Nanobody variants against bacterial ribosomal protein bS16

The target was bacterial small ribosomal subunit protein bS16: MSLVIRSSRMGKKGERKFRVVVKEKRSRRDGDSVEALGWYEKGKNGKKEIKLERYKYWLSVGAQPSSAVEKLINER

The starting nanobody, numbered sequentially along its chain, was: EVQLVESGGGLVQPGRSLTLSCAASGFSISGKFSGWYRQAPGKQRELVAAIIGHFTDYADSVKGRFTISRDNAKNSIYLQMNSLRPEDTALYYCAAEPERETPNYWGQGTQVTVSS

Computed backbone of the complex, before any changes:
């Protein structure tokens, strides 16, 4: 099983809100997520609400975060 | 030598505030999981607040009252606890990953007691 942690757009087109989900890498675009971890808004003052204990768990079992998720977490 | 040293616990009246501090040594907290957990007598340890980078997470029971923060220069994490309630009474533990994707290292805990 090849798991990834990635974001997908949520809400209306053009809104800067994204859902963070754990998915199998080979699942279809509209396929099942294993778990929804939370959401974020793009922008300097955007809110970010992620289940961090769940994020840590999925990393420990080999899930690979996308570059978008990595950049958000490593933002200084 | 990896260490987490908690401080700031004590006895306070309901509605008051308290700040917990946790200083890490032997490893950097930057970019990795850090958090505060608590355990009341007879209950399981539960997550109170966590931080990785700019992402935070809070237990529902403390949202709006507690704030976690991190100071990378001091290699420390903090928990600002406002509007304290008797049900917040617990032993509070600092936890942090010494290396990314490894089990948490745990402090010894600092007691917070909220009582009239």
């Amino acid at each position: 099983m090849s798991l990834v942690i990635r974001s997908s757009r949520m809400g209306k087109k053009g809104e800067r809100k994204f859902r963070v989900v754990v998915k199998e890498k080979r699942s279809r675009r509209d396929g099942d997520s294993v778990e929804a971890l939370g959401w974020y808004e793009k922008g300097k003052n955007g809110k970010k609400e992620i289940k961090l204990e769940r994020y840590k768990y999925w990393l420990s079992v080999g899930a690979q975060p996308s570059s978008a998720v990595e950049k958000l977490i490593n933002e200084r | 030598e990896v260490q987490l040293v908690e401080s700031g616990g004590g006895l306070v009246q309901p509605g008051r505030s308290l700040t917990l501090s946790c200083a890490a040594s032997g490893f950097s907290i930057s970019g990795k999981f850090s958090g505060w957990y608590r355990q009341a007598p007879g209950k399981q340890r539960e997550l109170v607040a966590a931080i990785i980078g700019h992402f935070t997470d809070y237990a529902d029971s403390v949202k709006g009252r507690f704030t976690i923060s991190r100071d990378n220069a001091k290699n420390s994490i903090y928990l600002q606890m406002n509007s304290l309630r008797p049900e917040d009474t617990a032993l509070y533990y600092c936890a942090a990953e010494p290396e990314r994707e490894t089990p948490n290292y745990w402090g010894q805990g600092t007691q917070v007691t909220v009582s009239s």

All structures and outcomes here were predicted by a model, and none was checked by experiment.

1. Mutating phenylalanine 33 to tryptophan, in the nanobody's CDR1, was predicted to weaken binding greatly. Phe33 had rested against the target's Leu52, Glu53 and Lys56, whereas the variant could not be placed reliably. The larger ring may not have fitted against this helix.

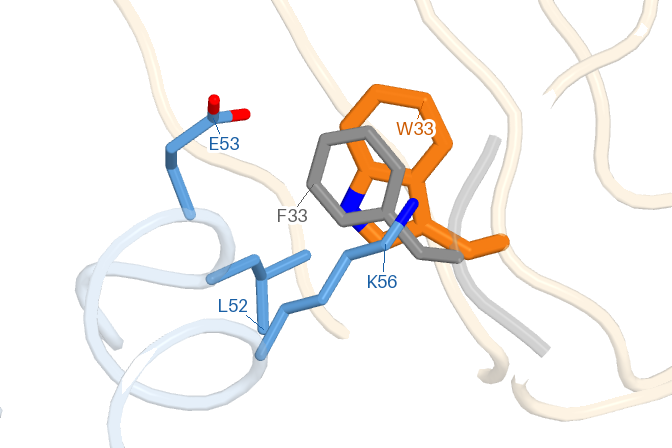
Phenylalanine 33 to tryptophan, with the old side chain gray, the new one orange, and target Leu52, Glu53 and Lys56 blue. These views use one predicted model apiece and draw its polar contacts as dashes; the text counts only contacts that most of the models share.

2. Changing phenylalanine 33 to arginine gave a far poorer predicted binder. No dependable pose emerged, and a flexible, positive side chain was probably a poor substitute for a ring lying by the target's Leu52 and Lys56.

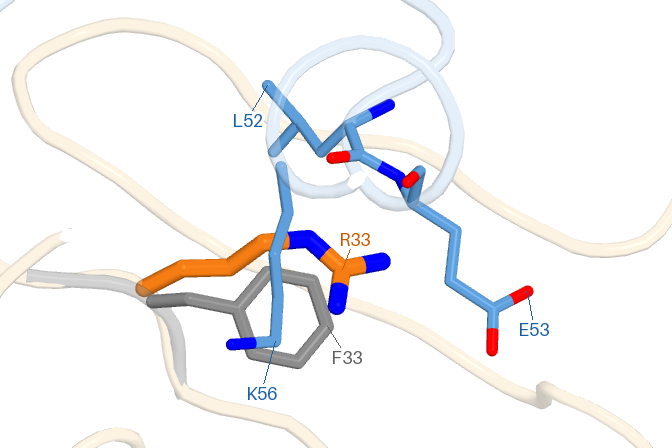
Phenylalanine 33 to arginine, overlaid on the earlier pose beside target Leu52, Glu53 and Lys56.

3. Two CDR2 mutations, isoleucine 51 to phenylalanine and phenylalanine 55 to isoleucine, together underperformed badly in silico. Ile51 had only grazed the target's Leu52, while Phe55 had covered its Lys48, Ile50, Leu52, Leu72 and Ile73. The new complex was uncertain, and neither mutation could be singled out.

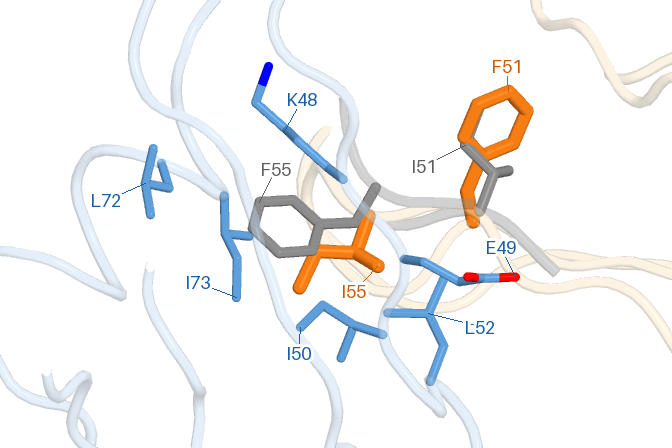
Isoleucine 51 to phenylalanine and phenylalanine 55 to isoleucine, overlaid on the earlier pose near target Ile50, Leu52 and Ile73.

4. With aspartate 57 to methionine in CDR2 and glutamate 97 to glutamine in CDR3, the nanobody was much less likely to bind, by the model. Asp57 had hydrogen-bonded to the backbone of target Leu52, and Glu97 had formed a salt bridge with target Lys56. Losing either might explain why no clear pose remained.

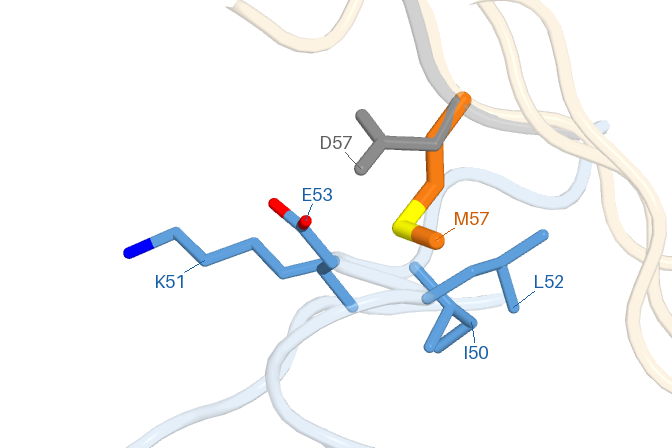
Aspartate 57 to methionine, overlaid on the earlier pose by target Ile50, Lys51 and Leu52.

5. Threonine 102 to serine, in CDR3, was predicted to be tolerated, with little change either way. Both residues hydrogen-bonded to target Lys56 through their backbone, so the methyl group appeared dispensable. The starting design remained the baseline.

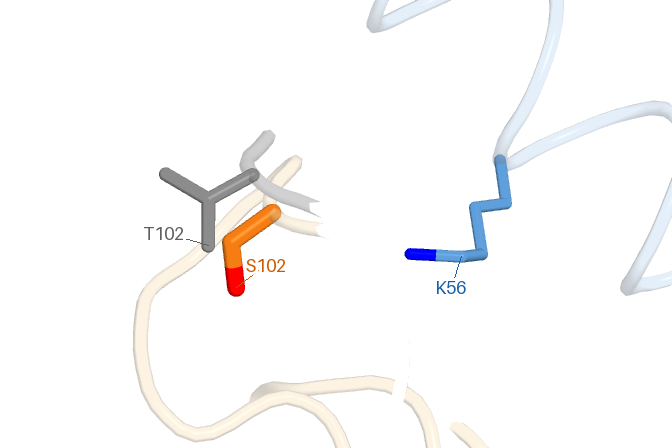
Threonine 102 to serine, with target Lys56.

6. Pairing phenylalanine 33 to isoleucine with threonine 56 to proline was predicted to be severely damaging. Thr56, in CDR2, had only brushed target Ile50 and Leu52, and the variant had no trustworthy placement. The cause could have been the lost ring at 33, a loop constrained by proline, or both.

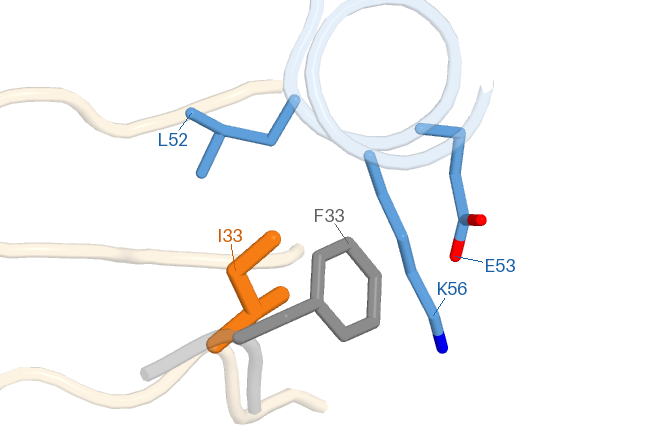
Phenylalanine 33 to isoleucine, beside target Leu52, Glu53 and Lys56.

7. Serine 30 to glutamate, in CDR1, left predicted binding about the same. Neither residue made lasting contact with the target, which probably explained why the added charge mattered so little. The mutation was not kept.

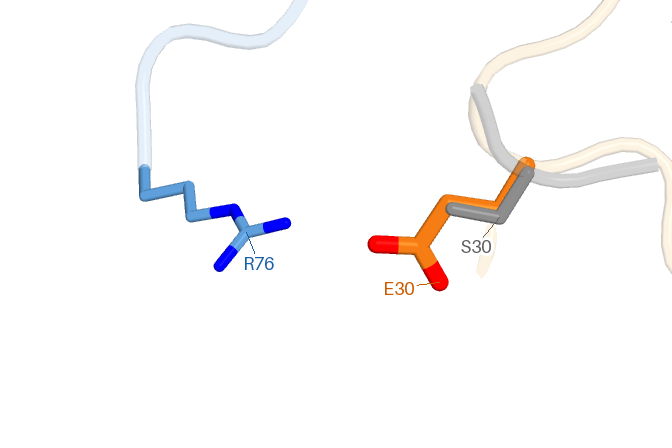
Serine 30 to glutamate, with target Arg76.

8. Isoleucine 51 to tyrosine plus aspartate 57 to glycine made a much poorer predicted binder. The model could not settle on a complex. Glycine removed a side chain that had lain along target Ile50, Lys51 and Leu52, while a bulky tyrosine at the interface's margin might have distorted CDR2.

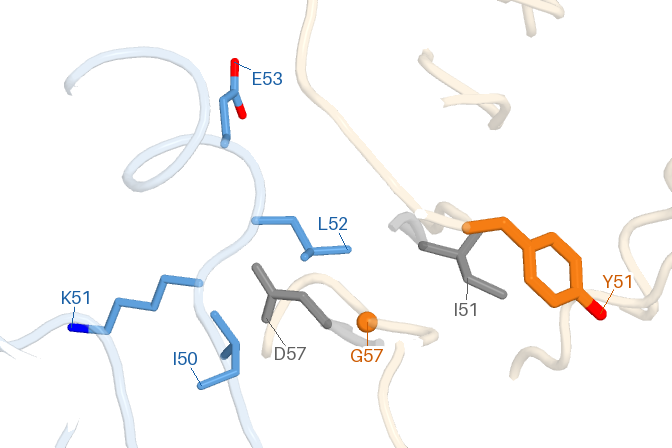
Isoleucine 51 to tyrosine and aspartate 57 to glycine, near target Ile50, Lys51 and Leu52.

9. This step combined phenylalanine 55 to tryptophan with proline 103 to glutamate, and it underperformed the baseline in silico. The resulting pose was unreliable. Tryptophan may have crowded the target patch around Leu52 and Ile73, though Pro103, despite scarcely reaching target Lys56, could have helped shape CDR3.

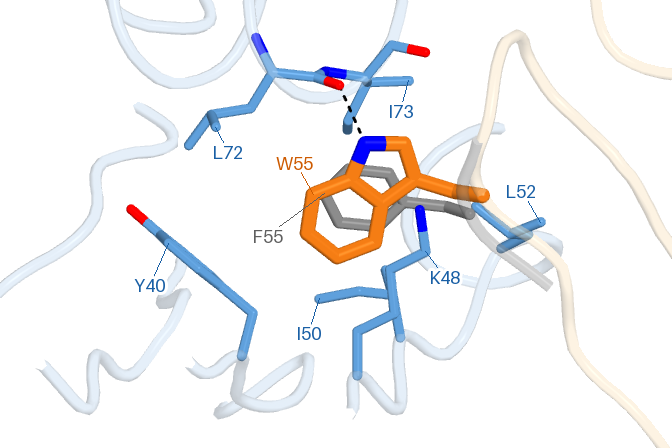
Phenylalanine 55 to tryptophan, among target Tyr40, Lys48, Ile50, Leu52, Leu72 and Ile73.

10. Phenylalanine 33 to glutamate, together with glutamate 97 to tryptophan, was predicted to weaken binding sharply. Both original residues had touched target Lys56, one by packing and the other through a salt bridge as well. No convincing pose survived their replacement, and the starting design was still the baseline.

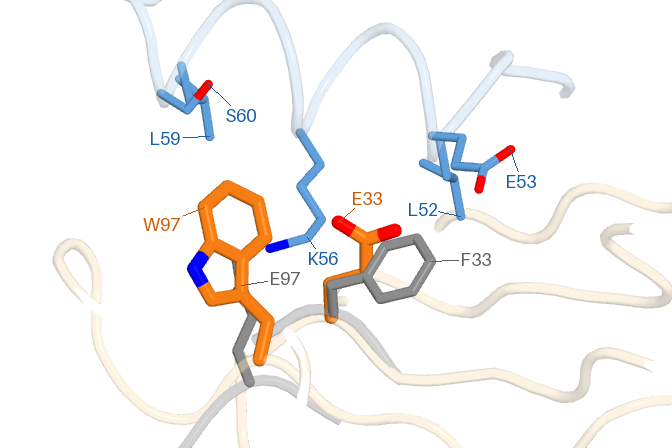
Phenylalanine 33 to glutamate and glutamate 97 to tryptophan, overlaid on the earlier pose near target Leu52, Lys56 and Leu59.

11. Glutamate 101 to glycine, in CDR3, outperformed the baseline in silico. Glu101 had leaned on target Leu59, whereas glycine only skimmed Leu59 and Ser60. However, the nanobody's Arg100 now packed against that leucine, and its Asn104 gained a hydrogen bond to target Lys56. Glycine's flexibility may have let the loop settle more favorably. This variant became the baseline.

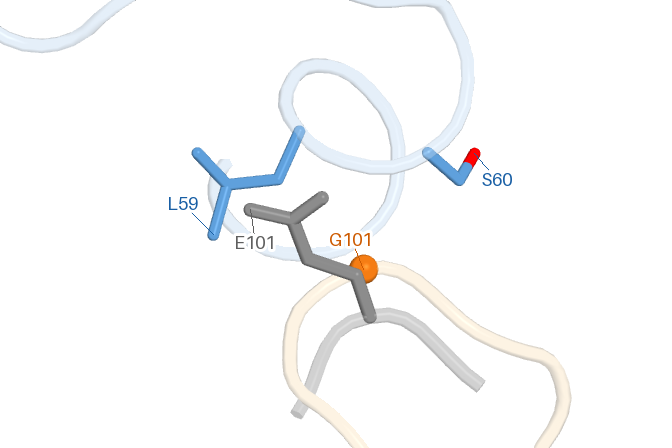
Glutamate 101 to glycine, beside target Leu59 and Ser60.

12. Phenylalanine 33 to glutamate with proline 103 to glutamine left the nanobody far less likely to bind, by the model. Its position on the target became uncertain. Pro103 had made little contact, so putting a charge beside target Leu52 was a plausible cause, although this pair did not isolate it.

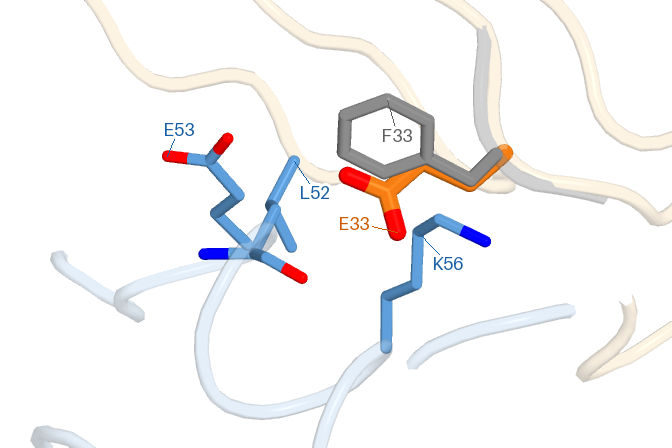
Phenylalanine 33 to glutamate, overlaid on the earlier pose by target Leu52, Glu53 and Lys56.

13. Phenylalanine 55 to isoleucine with threonine 102 to serine was predicted to be advantageous, and both were carried forward. Ile55 packed against target Lys48, Leu52 and Ile73, a smaller footprint than the ring's, while Ser102 kept the backbone hydrogen bond to target Lys56. These contacts did not explain the gain. Serine alone had been neutral on the earlier baseline, which pointed tentatively to Ile55 here, and to Phe51 as the problem in step 3.

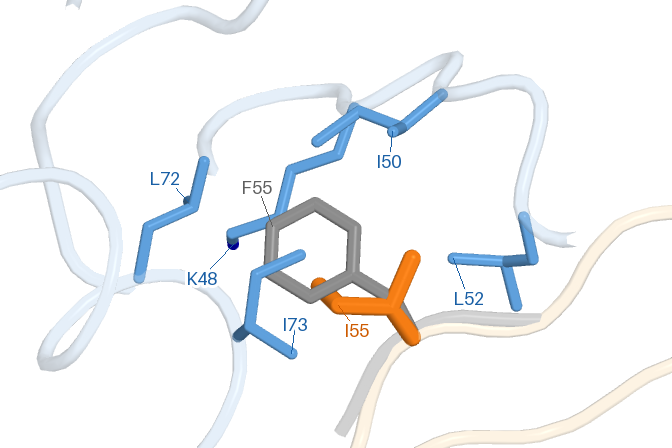
Phenylalanine 55 to isoleucine, among target Lys48, Ile50, Leu52, Leu72 and Ile73.

14. Histidine 54 to valine in CDR2, with glutamate 97 to leucine, produced a better predicted binder and a new baseline. His54 had hydrogen-bonded to the backbone of target Glu75; Val54 made a backbone-to-backbone bond with target Ile73 and lay against Glu75 and Arg76. Leu97 gave up the salt bridge but packed along target Lys56, Leu59 and Ser60, suggesting that this helix face suited a nonpolar partner. Meanwhile, Arg100 traded its salt bridge with target Glu70 for hydrogen bonds to Gln64 and the Gly62 backbone. Phe33 lost contact with target Glu53, and Ser102 lost its bond to target Lys56. The benefit could be assigned only to the pair.

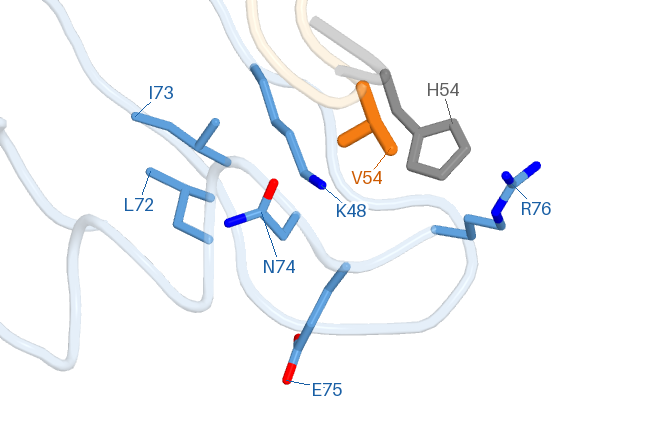
Histidine 54 to valine, near target Ile73, Asn74, Glu75 and Arg76.

15. Isoleucine 55 to phenylalanine with leucine 97 to histidine underperformed by a wide margin in silico. Phe55 additionally reached target Glu49 and Leu72, and His97 had the same neighbors as leucine. Yet Asp57 lost its bond to the target's Leu52 backbone, and Arg100 left target Leu59. The bulkier ring or the more polar histidine may have unsettled nearby contacts.

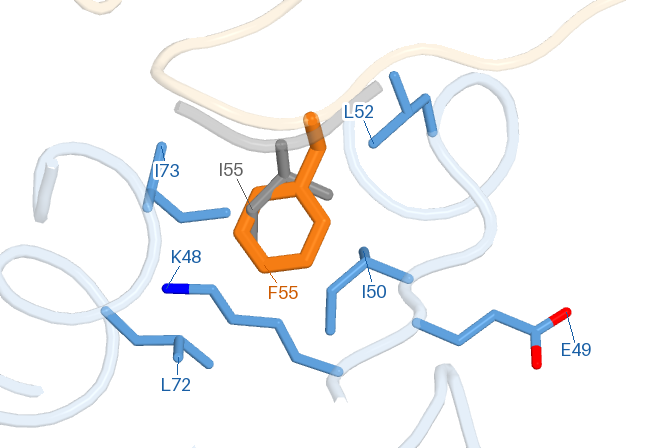
Isoleucine 55 to phenylalanine, among target Lys48, Glu49, Ile50, Leu52, Leu72 and Ile73.

16. Arginine 100 to glycine, in CDR3, was predicted to weaken binding. Arginine had stretched across target Leu59, Gly62, Ala63 and Gln64, whereas glycine hardly reached Leu59. New backbone hydrogen bonds from Gly101 and Ser102 to target Ser60 apparently did not compensate, and Arg100 stayed.

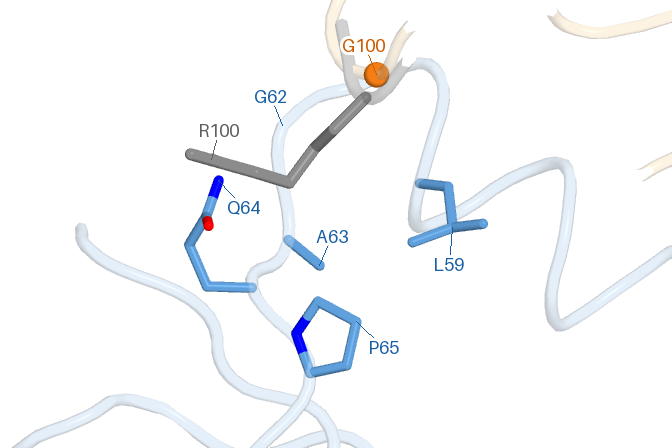
Arginine 100 to glycine, beside target Leu59, Gly62, Ala63, Gln64 and Pro65.

The best design came from step 14 and carried Val54, Ile55, Leu97, Gly101 and Ser102. It far outperformed the start in silico, although its interface was modelled with only moderate confidence. Its sequence was: EVQLVESGGGLVQPGRSLTLSCAASGFSISGKFSGWYRQAPGKQRELVAAIIGVITDYADSVKGRFTISRDNAKNSIYLQMNSLRPEDTALYYCAALPERGSPNYWGQGTQVTVSS

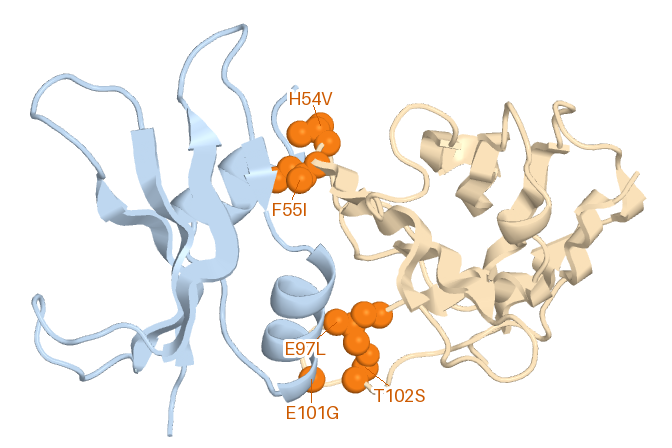
The whole final complex, with the target pale blue, the nanobody pale orange, and side chains that differ from the start as orange spheres.

Overall, the predictions favored nonpolar packing along the target helix from Leu52 to Ser60 and on nearby Ile73. The nanobody supplied it through Phe33, Ala50, Ile52, Ile55 and Leu97, with Val54 beside the target's C terminus. Aliphatic residues were preferred at 54, 55 and 97, though each arrived in a paired mutation. Around this core, the favored design had Asp57 bonded to the target backbone, a long, hydrogen-bonding arginine at 100 reaching target Gly62 and Gln64, and a flexible glycine at 101. Framework Tyr37 and CDR3 Asn104, neither of them varied, bonded to target Glu53 and Lys56 respectively. The predictions argued against replacing Phe33 or removing the Arg100 side chain. On the weaker evidence of paired mutations, they also disfavored aromatic residues at 51, bulky rings at 55, and replacing Asp57 or Pro103.